# A minibinder against an Rrf2 family transcriptional regulator

The target, an Rrf2 family transcriptional regulator from Synergistales: MKLSTKARYGLRAMMCLALAENGKVTMARVISEKEGLPLSYLEQLFAMLKRGGLVRSLKGPSGGYALARPAKEISLAEVITALEGRICIASCEDVAICRPHPASCALKEILDGANEALLAYFQEMTLADFAEIQLEKTAATLRAAEVSH

The starting minibinder, 91 residues long: SLREEVLEVIKEVMEEYGIKVEIEEDPAEDPSEDDAGDIIFEEEDGEALGSVNANKKTAVLATDLDESVKDELIERLTALGVTNFEYLENR

Backbone model:
């Protein structure tokens, strides 16, 4: 499985919202500049995430977004599903089309098990976990820069 | 509809250049909303090729898309009234 461009950028955008203090609203333009993503593409991603109940938008000249729920309550699986529909290594429908007898296909059983394992991995990881990993990496970079001073 | 014409242009250009494409439509709750009908088109592995919002007349094209494909999309989408083009890096 390869995560789509929209899922990868969507996860990073959601991590940016998770890093905002106390549910602070973040302007889409700030995320667009930080992530190097065209504003119109980012707004398309946020429209999908809003439909998934993961972000809320606020009106204003600058426009802004915040998480709809606490970061610790939003799994990475929810974000990916809102953008891709489901987490899947291979489509079972495509296997059925390629093979005349899907019930006899041991590969389908193996792929189903792998898909379940991948889903479980992302279900266990939250946006809060993602944000914490990023904060640790940022802190490590700053410590390295201070040592080199 | 303009949305249907945009979809046809995308499919025709991708077929002309031999690019296998997956097209995803933004699931709008209300078709009358300004951002309804967003179109995202990608390679089968999920790498972005582009997107179009027919209501906003804006297209986003992947920077690593072949130049002749970009030129053809720009020409045909402009003929449909798409006037703003932005670019996306696959990162």
């Amino acid at each position: 499985m390869k995560l789509s461009t929209k899922a990868r950028y969507g996860l990073r955008a959601m991590m940016c919202l998770a890093l905002a203090e106390n549910g602070k609203v973040t302007m889409a333009r700030v995320i667009s500049e930080k992530e190097g993503l065209p504003l119109s593409y980012l707004e398309q991603l946020f429209a999908m995430l809003k439909r998934g109940g993961l972000v809320r938008s606020l009106k204003g000249p600058s426009g802004g977004y915040a998480l709809a729920r606490p970061a610790k309550e939003i799994s990475l699986a929810e974000v990916i599903t809102a953008l891709e529909g489901r987490i899947c290594i291979a489509s079972c429908e495509d296997v059925a089309i390629c093979r005349p007898h899907p019930a006899s296909c041991a590969l389908k059983e193996i792929l189903d098990g792998a898909n379940e394992a991948l889903l479980a991995y992302f279900q266990e990881m939250t946006l809060a976990d993602f944000a914490e990993i990023q904060l640790e990496k940022t802190a490590a970079t700053l410590r390295a820069a201070e040592v080199s001073h | 509809s303009l949305r249907e014409e945009v979809l046809e242009v995308i499919k025709e250009v991708m077929e002309e250049y031999g690019i296998k494409v997956e097209i995803e439509e933004d699931p709008a709750e209300d078709p009358s909303e300004d951002d309804a009908g967003d179109i995202i088109f990608e390679e089968e592995d999920g790498e972005a090729l582009g997107s179009v919002n027919a209501n906003k007349k804006t297209a986003v094209l992947a920077t690593d898309l072949d130049e002749s494909v970009k030129d053809e999309l720009i020409e045909r989408l402009t003929a449909l009234g798409v006037t703003n083009f932005e670019y996306l890096e696959n990162r």

The site was largely helical. Near the target's N-terminus lay the basic residues K2, K6 and R8, along with T5 and Y9. A second stretch, from P38 to R51, mixed hydrophobic surface with the polar S40 and Q44. The binder met both with its strands and adjoining loops.

All structures and outcomes here came from prediction, with nothing measured at the bench. Each mutant was made from, and compared with, the best design so far, called the baseline.

## The basic N-terminal patch and the Q44 helix

The first mutant combined E42W and G46H. Binder E42 had formed a salt bridge with target K6, and binder G46, in a loop, a main-chain hydrogen bond with target T5. With both edits in place, the binder was predicted to underperform the baseline, and they were dropped. The mutant could not be placed reliably on the target. One of these particular rings may have fitted poorly, but neither edit could be singled out.

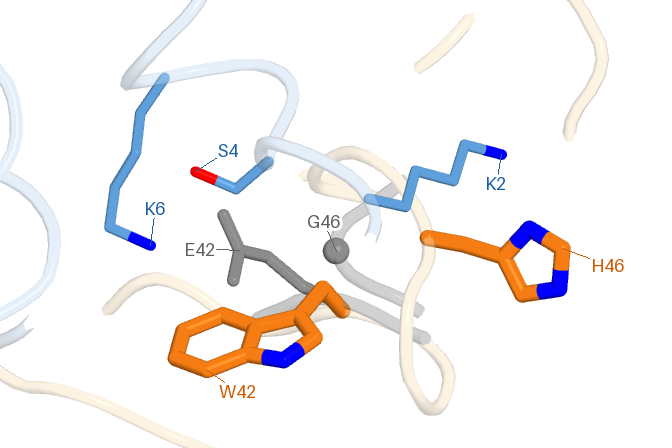
G46H and E42W laid onto the baseline pose, with old side chains in gray, new ones in orange, and target K2, S4 and K6 in blue. The close-ups each come from a single predicted structure, whose polar contacts are dashed; only those that persist from model to model count as bonds in the text.

Next came D38K with Y87A. The binder's loop residue D38 had rested against target Q44, while its Y87, on strand 5, only grazed target P38. Predicted affinity for the target worsened, and the baseline stood. No trustworthy bound structure emerged, so the cost could have come from the charge reversal, the lost aromatic ring, or both.

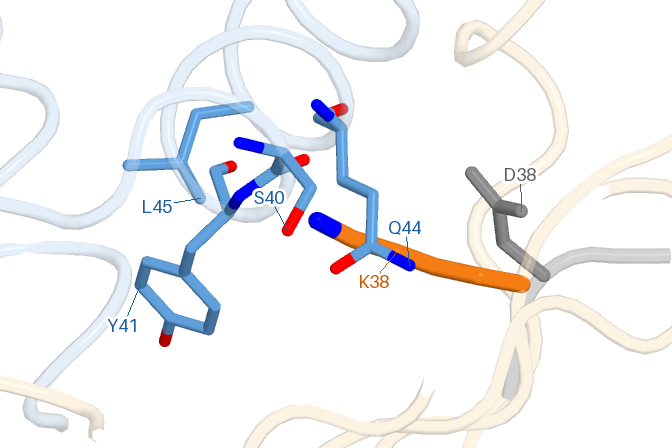
D38K superimposed on the baseline pose, beside target S40, Y41, Q44 and L45.

N53E changed a residue on the binder's strand 3 that had only just reached target Q44. Given this edit, binding was expected to improve, and the mutant became the baseline. The glutamate merely brushed target S40 and Q44, but binder S51 now lay against target Y41, and binder V60 against target P38. The benefit may therefore have been indirect, through a closer seating of the sheet.

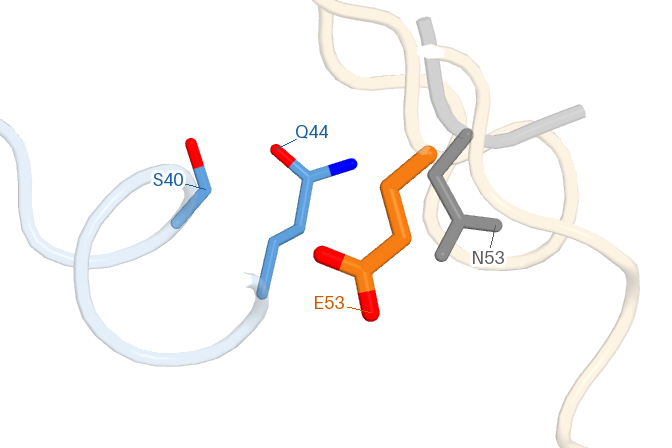
N53E with target S40 and Q44.

## The surface around P38 and Y41

L88I altered a binder leucine on strand 5 that had nestled among target Y9, P38 and Y41. What the edit did, in the prediction, was reduce binding, so leucine stayed. Isoleucine retained all those partners and also reached target L37, so the contacts alone did not explain the loss. Branching closer to the backbone may have suited this surface less well.

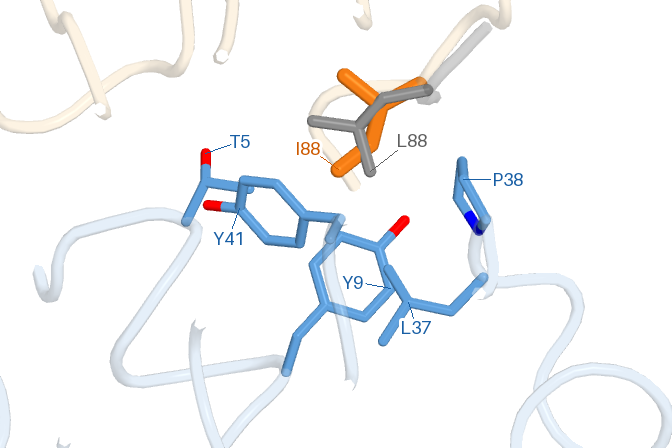
L88I among target T5, Y9, L37, P38 and Y41.

S51K and T58K arrived together. Binder S51 had touched target Y41 and hydrogen-bonded to target Q44, while binder T58, on strand 4, made glancing contact with target S40. Once both edits were made, the binder was predicted to grip far more loosely than the baseline, and the pair was discarded. Its placement was uncertain. A long, charged lysine might not fit where the small serine sat, though T58K could also have contributed.

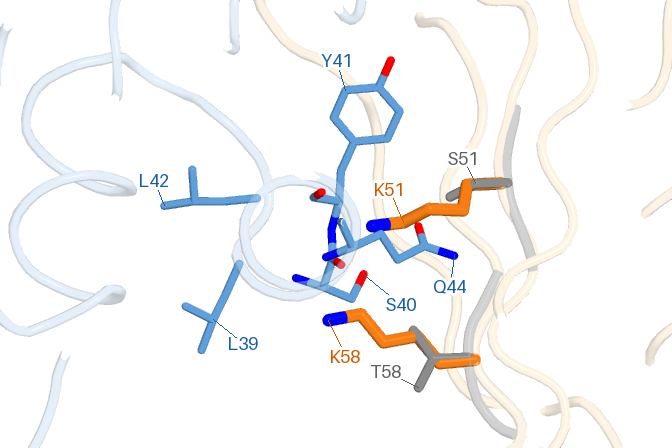
S51K and T58K laid onto the baseline pose, near target S40, Y41 and Q44.

## From R51 across to K6 and K2

The next mutant carried D26L and P27M. Binder D26, on strand 1, had formed a salt bridge with target R51, and binder P27 had no consistent partner in this baseline. With these edits in place, the modelled binder appeared to outbind the baseline, and both were carried forward. The leucine lay against target Q44 and M48, and the methionine's backbone hydrogen-bonded to target R51, although binder S51 lost its packing against target Y41. Covering hydrophobic surface may have been worth more than the salt bridge, or removing proline may have freed the loop.

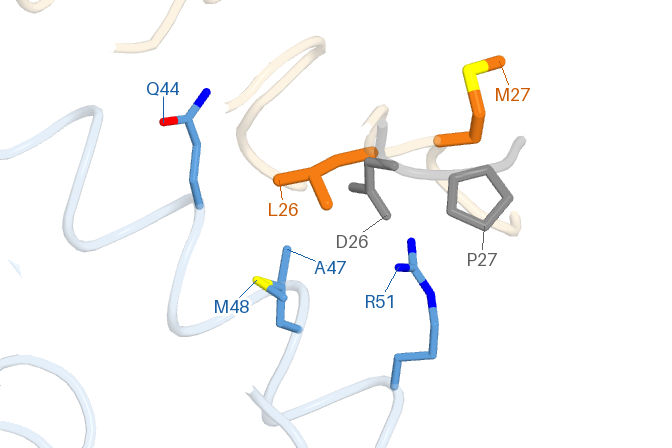
D26L and P27M alongside target Q44, A47, M48 and R51.

E24R and E42F replaced binder glutamates on strands 1 and 2, both of which had been salt-bridged to target K6. Computed affinity improved, making this the new baseline. The arginine stretched along target K6 and M48 and hydrogen-bonded to the backbone of target A82, while the phenylalanine found no lasting partner. Binder L26 shifted from target Q44 toward A47 and R51, and binder E29 gained a salt bridge to that arginine. Binder I40 and V60 lost their respective contacts with target Q44 and P38. The long reach of R24 was a plausible cause of the gain, but neither edit was tested alone.

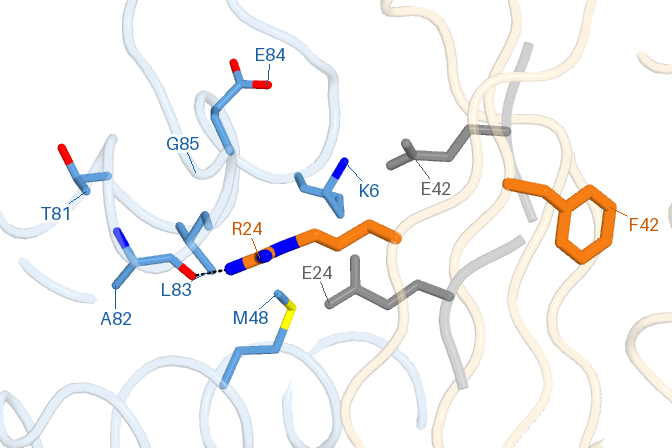
E24R and E42F with target K6, M48 and the stretch from T81 to G85.

E43D shortened a side chain on the binder's strand 2. Binder E43 had lain against target K6, pairing with its charge and hydrogen-bonding to its backbone, despite the like charge of target E84 nearby. Given this edit, the expectation was for greatly diminished binding, and glutamate was retained. No dependable complex was obtained. Since the charge was unchanged, reach was the likely issue: aspartate may have been too short to engage the lysine in the same way.

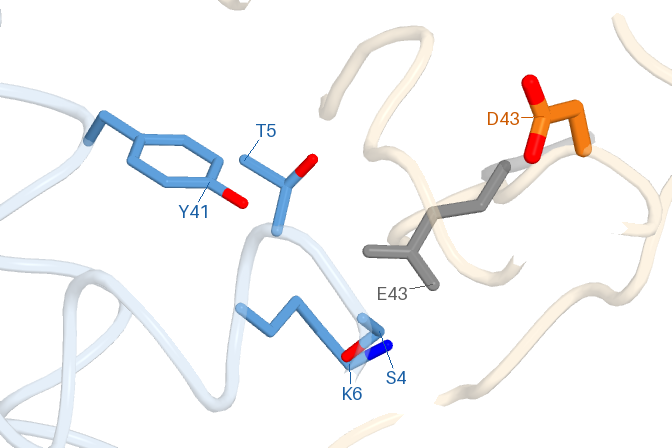
E43D overlaid on the baseline pose, with target S4, T5, K6 and Y41.

E29I replaced the binder's loop glutamate that had leaned on target R51 and formed a salt bridge with it. What this did, basically, was leave predicted binding as it was, so the baseline did not change. Isoleucine still touched the arginine without any charge pairing, which suggested that the salt bridge added little.

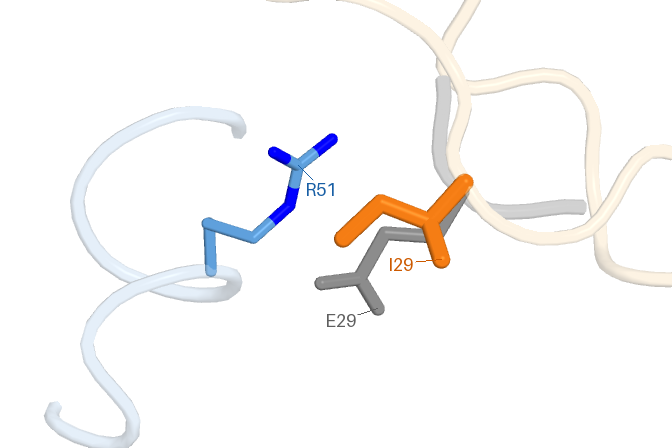
E29I next to target R51.

D45T fell in the binder loop between strands 2 and 3, where the backbone of D45 had hydrogen-bonded to target K2. Once it was made, the computed grip was far looser than the baseline's, and the edit was dropped. The bound arrangement could not be resolved, and a backbone contact alone did not explain so large a loss. Aspartate may have stabilized the turn or complemented the basic patch in a way that neutral, branched threonine could not.

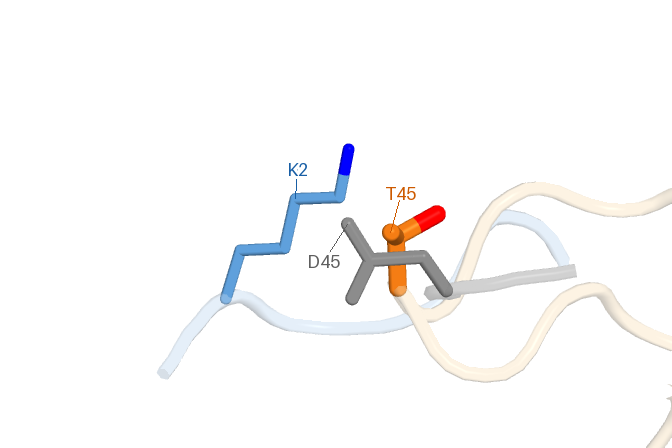
D45T laid onto the baseline pose, near target K2.

## The binder's strands against K6, S40 and Q44

E43W was paired with E86N. Binder E43 had held target K6 by both side chain and backbone. Binder E86, on strand 5, had touched target P38 and hydrogen-bonded to the side chain and backbone of target S40. With the pair in place, the binder was predicted to fall far short of the baseline, and neither edit was kept. It had no convincing position on the target. Each edit removed a carboxylate that bonded to target backbone, and either loss might have been costly.

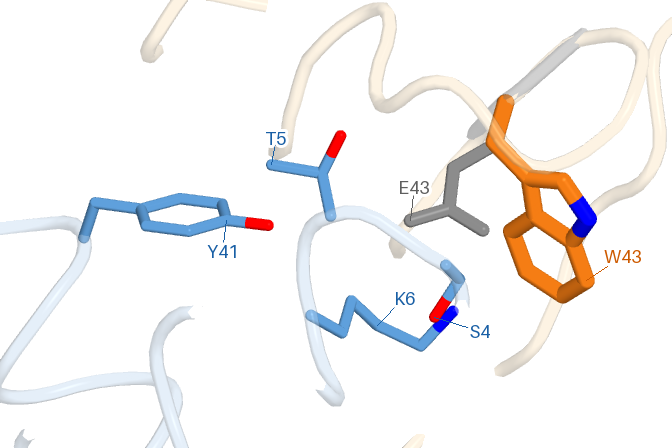
E43W superimposed on the baseline pose, with target S4, T5, K6 and Y41.

I39L changed a binder residue on strand 2 that had sat against target Q44. Modelled affinity worsened, and isoleucine stayed. Leucine touched the same glutamine, so the contacts offered no explanation. Isoleucine's greater preference for strands was one possibility.

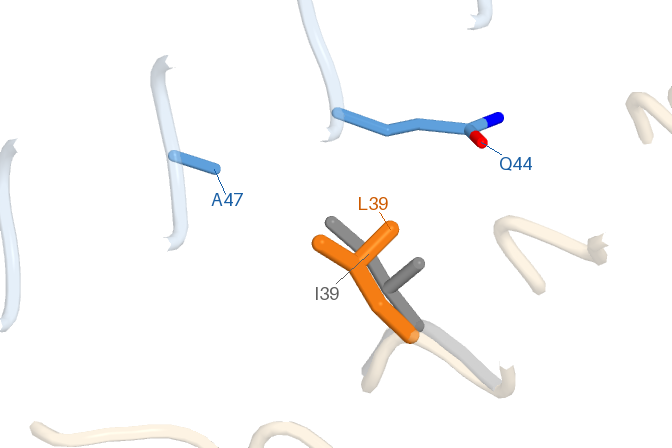
I39L beside target Q44 and A47.

Another mutant joined E43P to L88M, replacing the binder glutamate that engaged target K6 and the binder leucine seated among target Y9, P38 and Y41. Given these edits, much weaker binding was expected, and the baseline held. No reliable structure showed the new contacts. Proline removed the carboxylate and could have distorted the strand, while flexible methionine may have fitted less snugly, but their effects could not be separated.

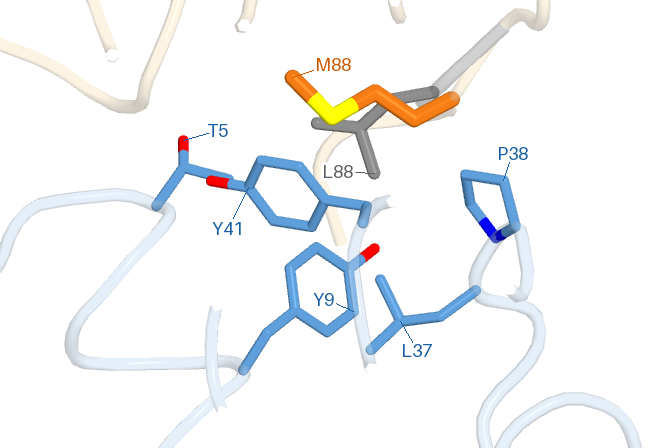
L88M overlaid on the baseline pose, among target T5, Y9, L37, P38 and Y41.

## Around T5, S40 and M48

E89K and N90S lay near the binder's C-terminus. The backbone of binder E89 had hydrogen-bonded to target Y9, and binder N90 had hydrogen-bonded to target T5. Their net effect was to leave computed binding about where it was, and they were not adopted. Lysine preserved the bond to Y9, and the serine's backbone bonded to target T5 and R8. Binder E47 gained a hydrogen bond to target T5, while binder F41 lost touch with target L45. Reliance on main-chain contacts probably made this end tolerant.

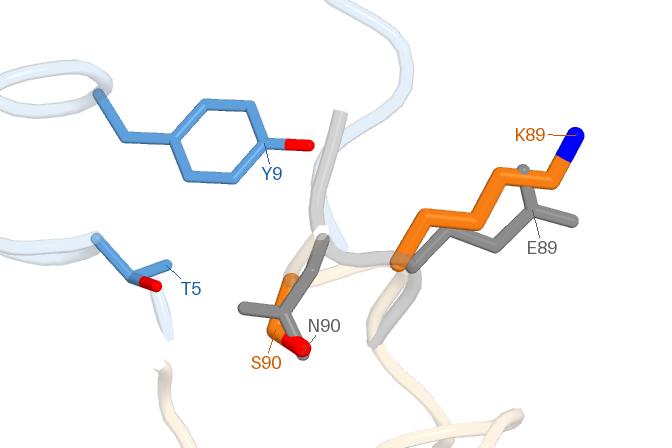
E89K and N90S with target T5 and Y9.

T58S removed a methyl group from the binder threonine that had skimmed target S40. Once it was made, the binder was predicted to grip about as tightly as the baseline, which was retained. Serine made the same marginal contact, so the methyl seemed to matter little. Binder E86 lost its bond to the backbone of target S40 without evident cost.

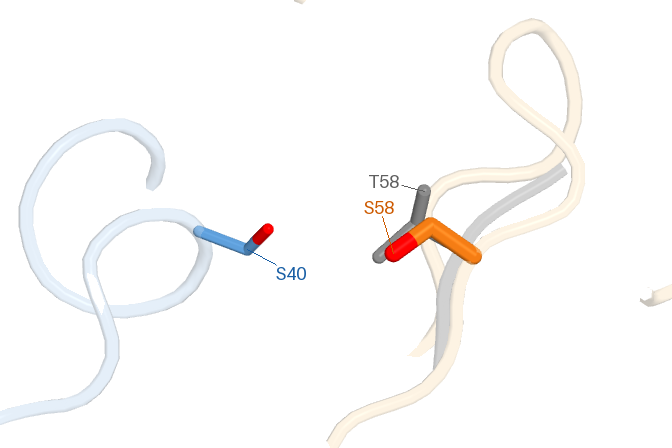
T58S beside target S40.

L26H came with G46D. Binder L26 had covered target A47, M48 and R51, and binder G46 had hydrogen-bonded through its backbone to target T5. With both in place, the binder appeared to match the baseline in predicted binding, and they were not carried forward. Histidine covered the same residues as leucine. Aspartate kept the main-chain bond to T5 and touched target K2 and S4, but approached the like charge of target E84. Binder E53 also gained a hydrogen bond to target Q44. Gains and penalties may have cancelled.

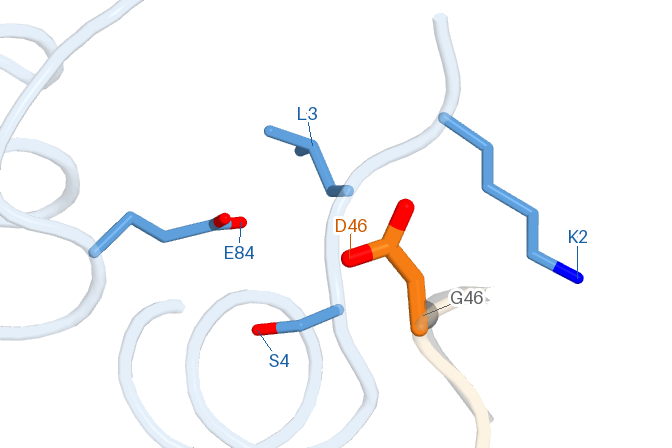
G46D with target K2, L3, S4 and E84.

## The whole interface

The best design carried E24R, D26L, P27M, E42F and N53E. It was predicted to bind far better than the starting design, and its interface was modelled with confidence.

Its sequence: SLREEVLEVIKEVMEEYGIKVEIRELMAEDPSEDDAGDIIFFEEDGEALGSVEANKKTAVLATDLDESVKDELIERLTALGVTNFEYLENR

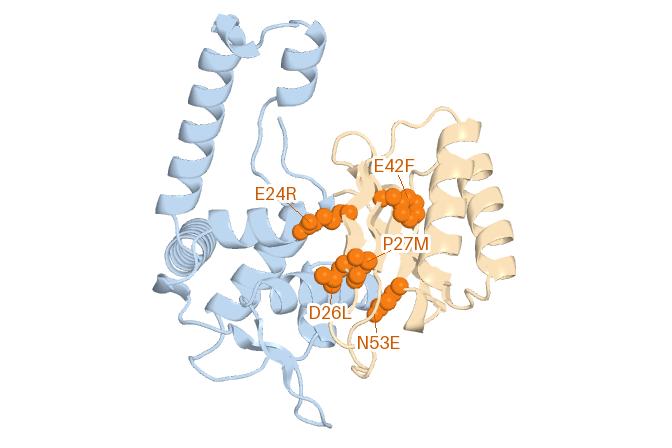
The final complex, with the target in pale blue, the binder in pale orange, and side chains that differ from the start as orange spheres.

At the target's basic patch, the predictions favored well-placed acids on the binder: a full-length glutamate at 43 for target K6, and aspartate at 45 in the adjoining loop. The backbone of binder residues 46 and 48 held target T5, and binder E47 paired with target K2 and R8. Other salt bridges were dispensable, since arginine at binder position 24 with phenylalanine at 42 did better than the original glutamates.

Along the target's P38 to R51 stretch, the predictions favored a binder with leucine at 88, isoleucine at 39, glutamate at 53, and a side chain at 26 able to cover target M48. Binder F41 touched target K6, Y41, Q44, L45 and M48, but was never edited. The binder's small S51 and hydrogen-bonding E86 looked worth preserving, although each was changed only in a paired mutant.

The changes to avoid, on these predictions, were replacing binder E43, putting threonine at 45, and introducing lysines together at 51 and 58. Even swaps between leucine and isoleucine at 39 and 88 lowered predicted binding, whereas binder positions 29, 89 and 90 tolerated the substitutions tried.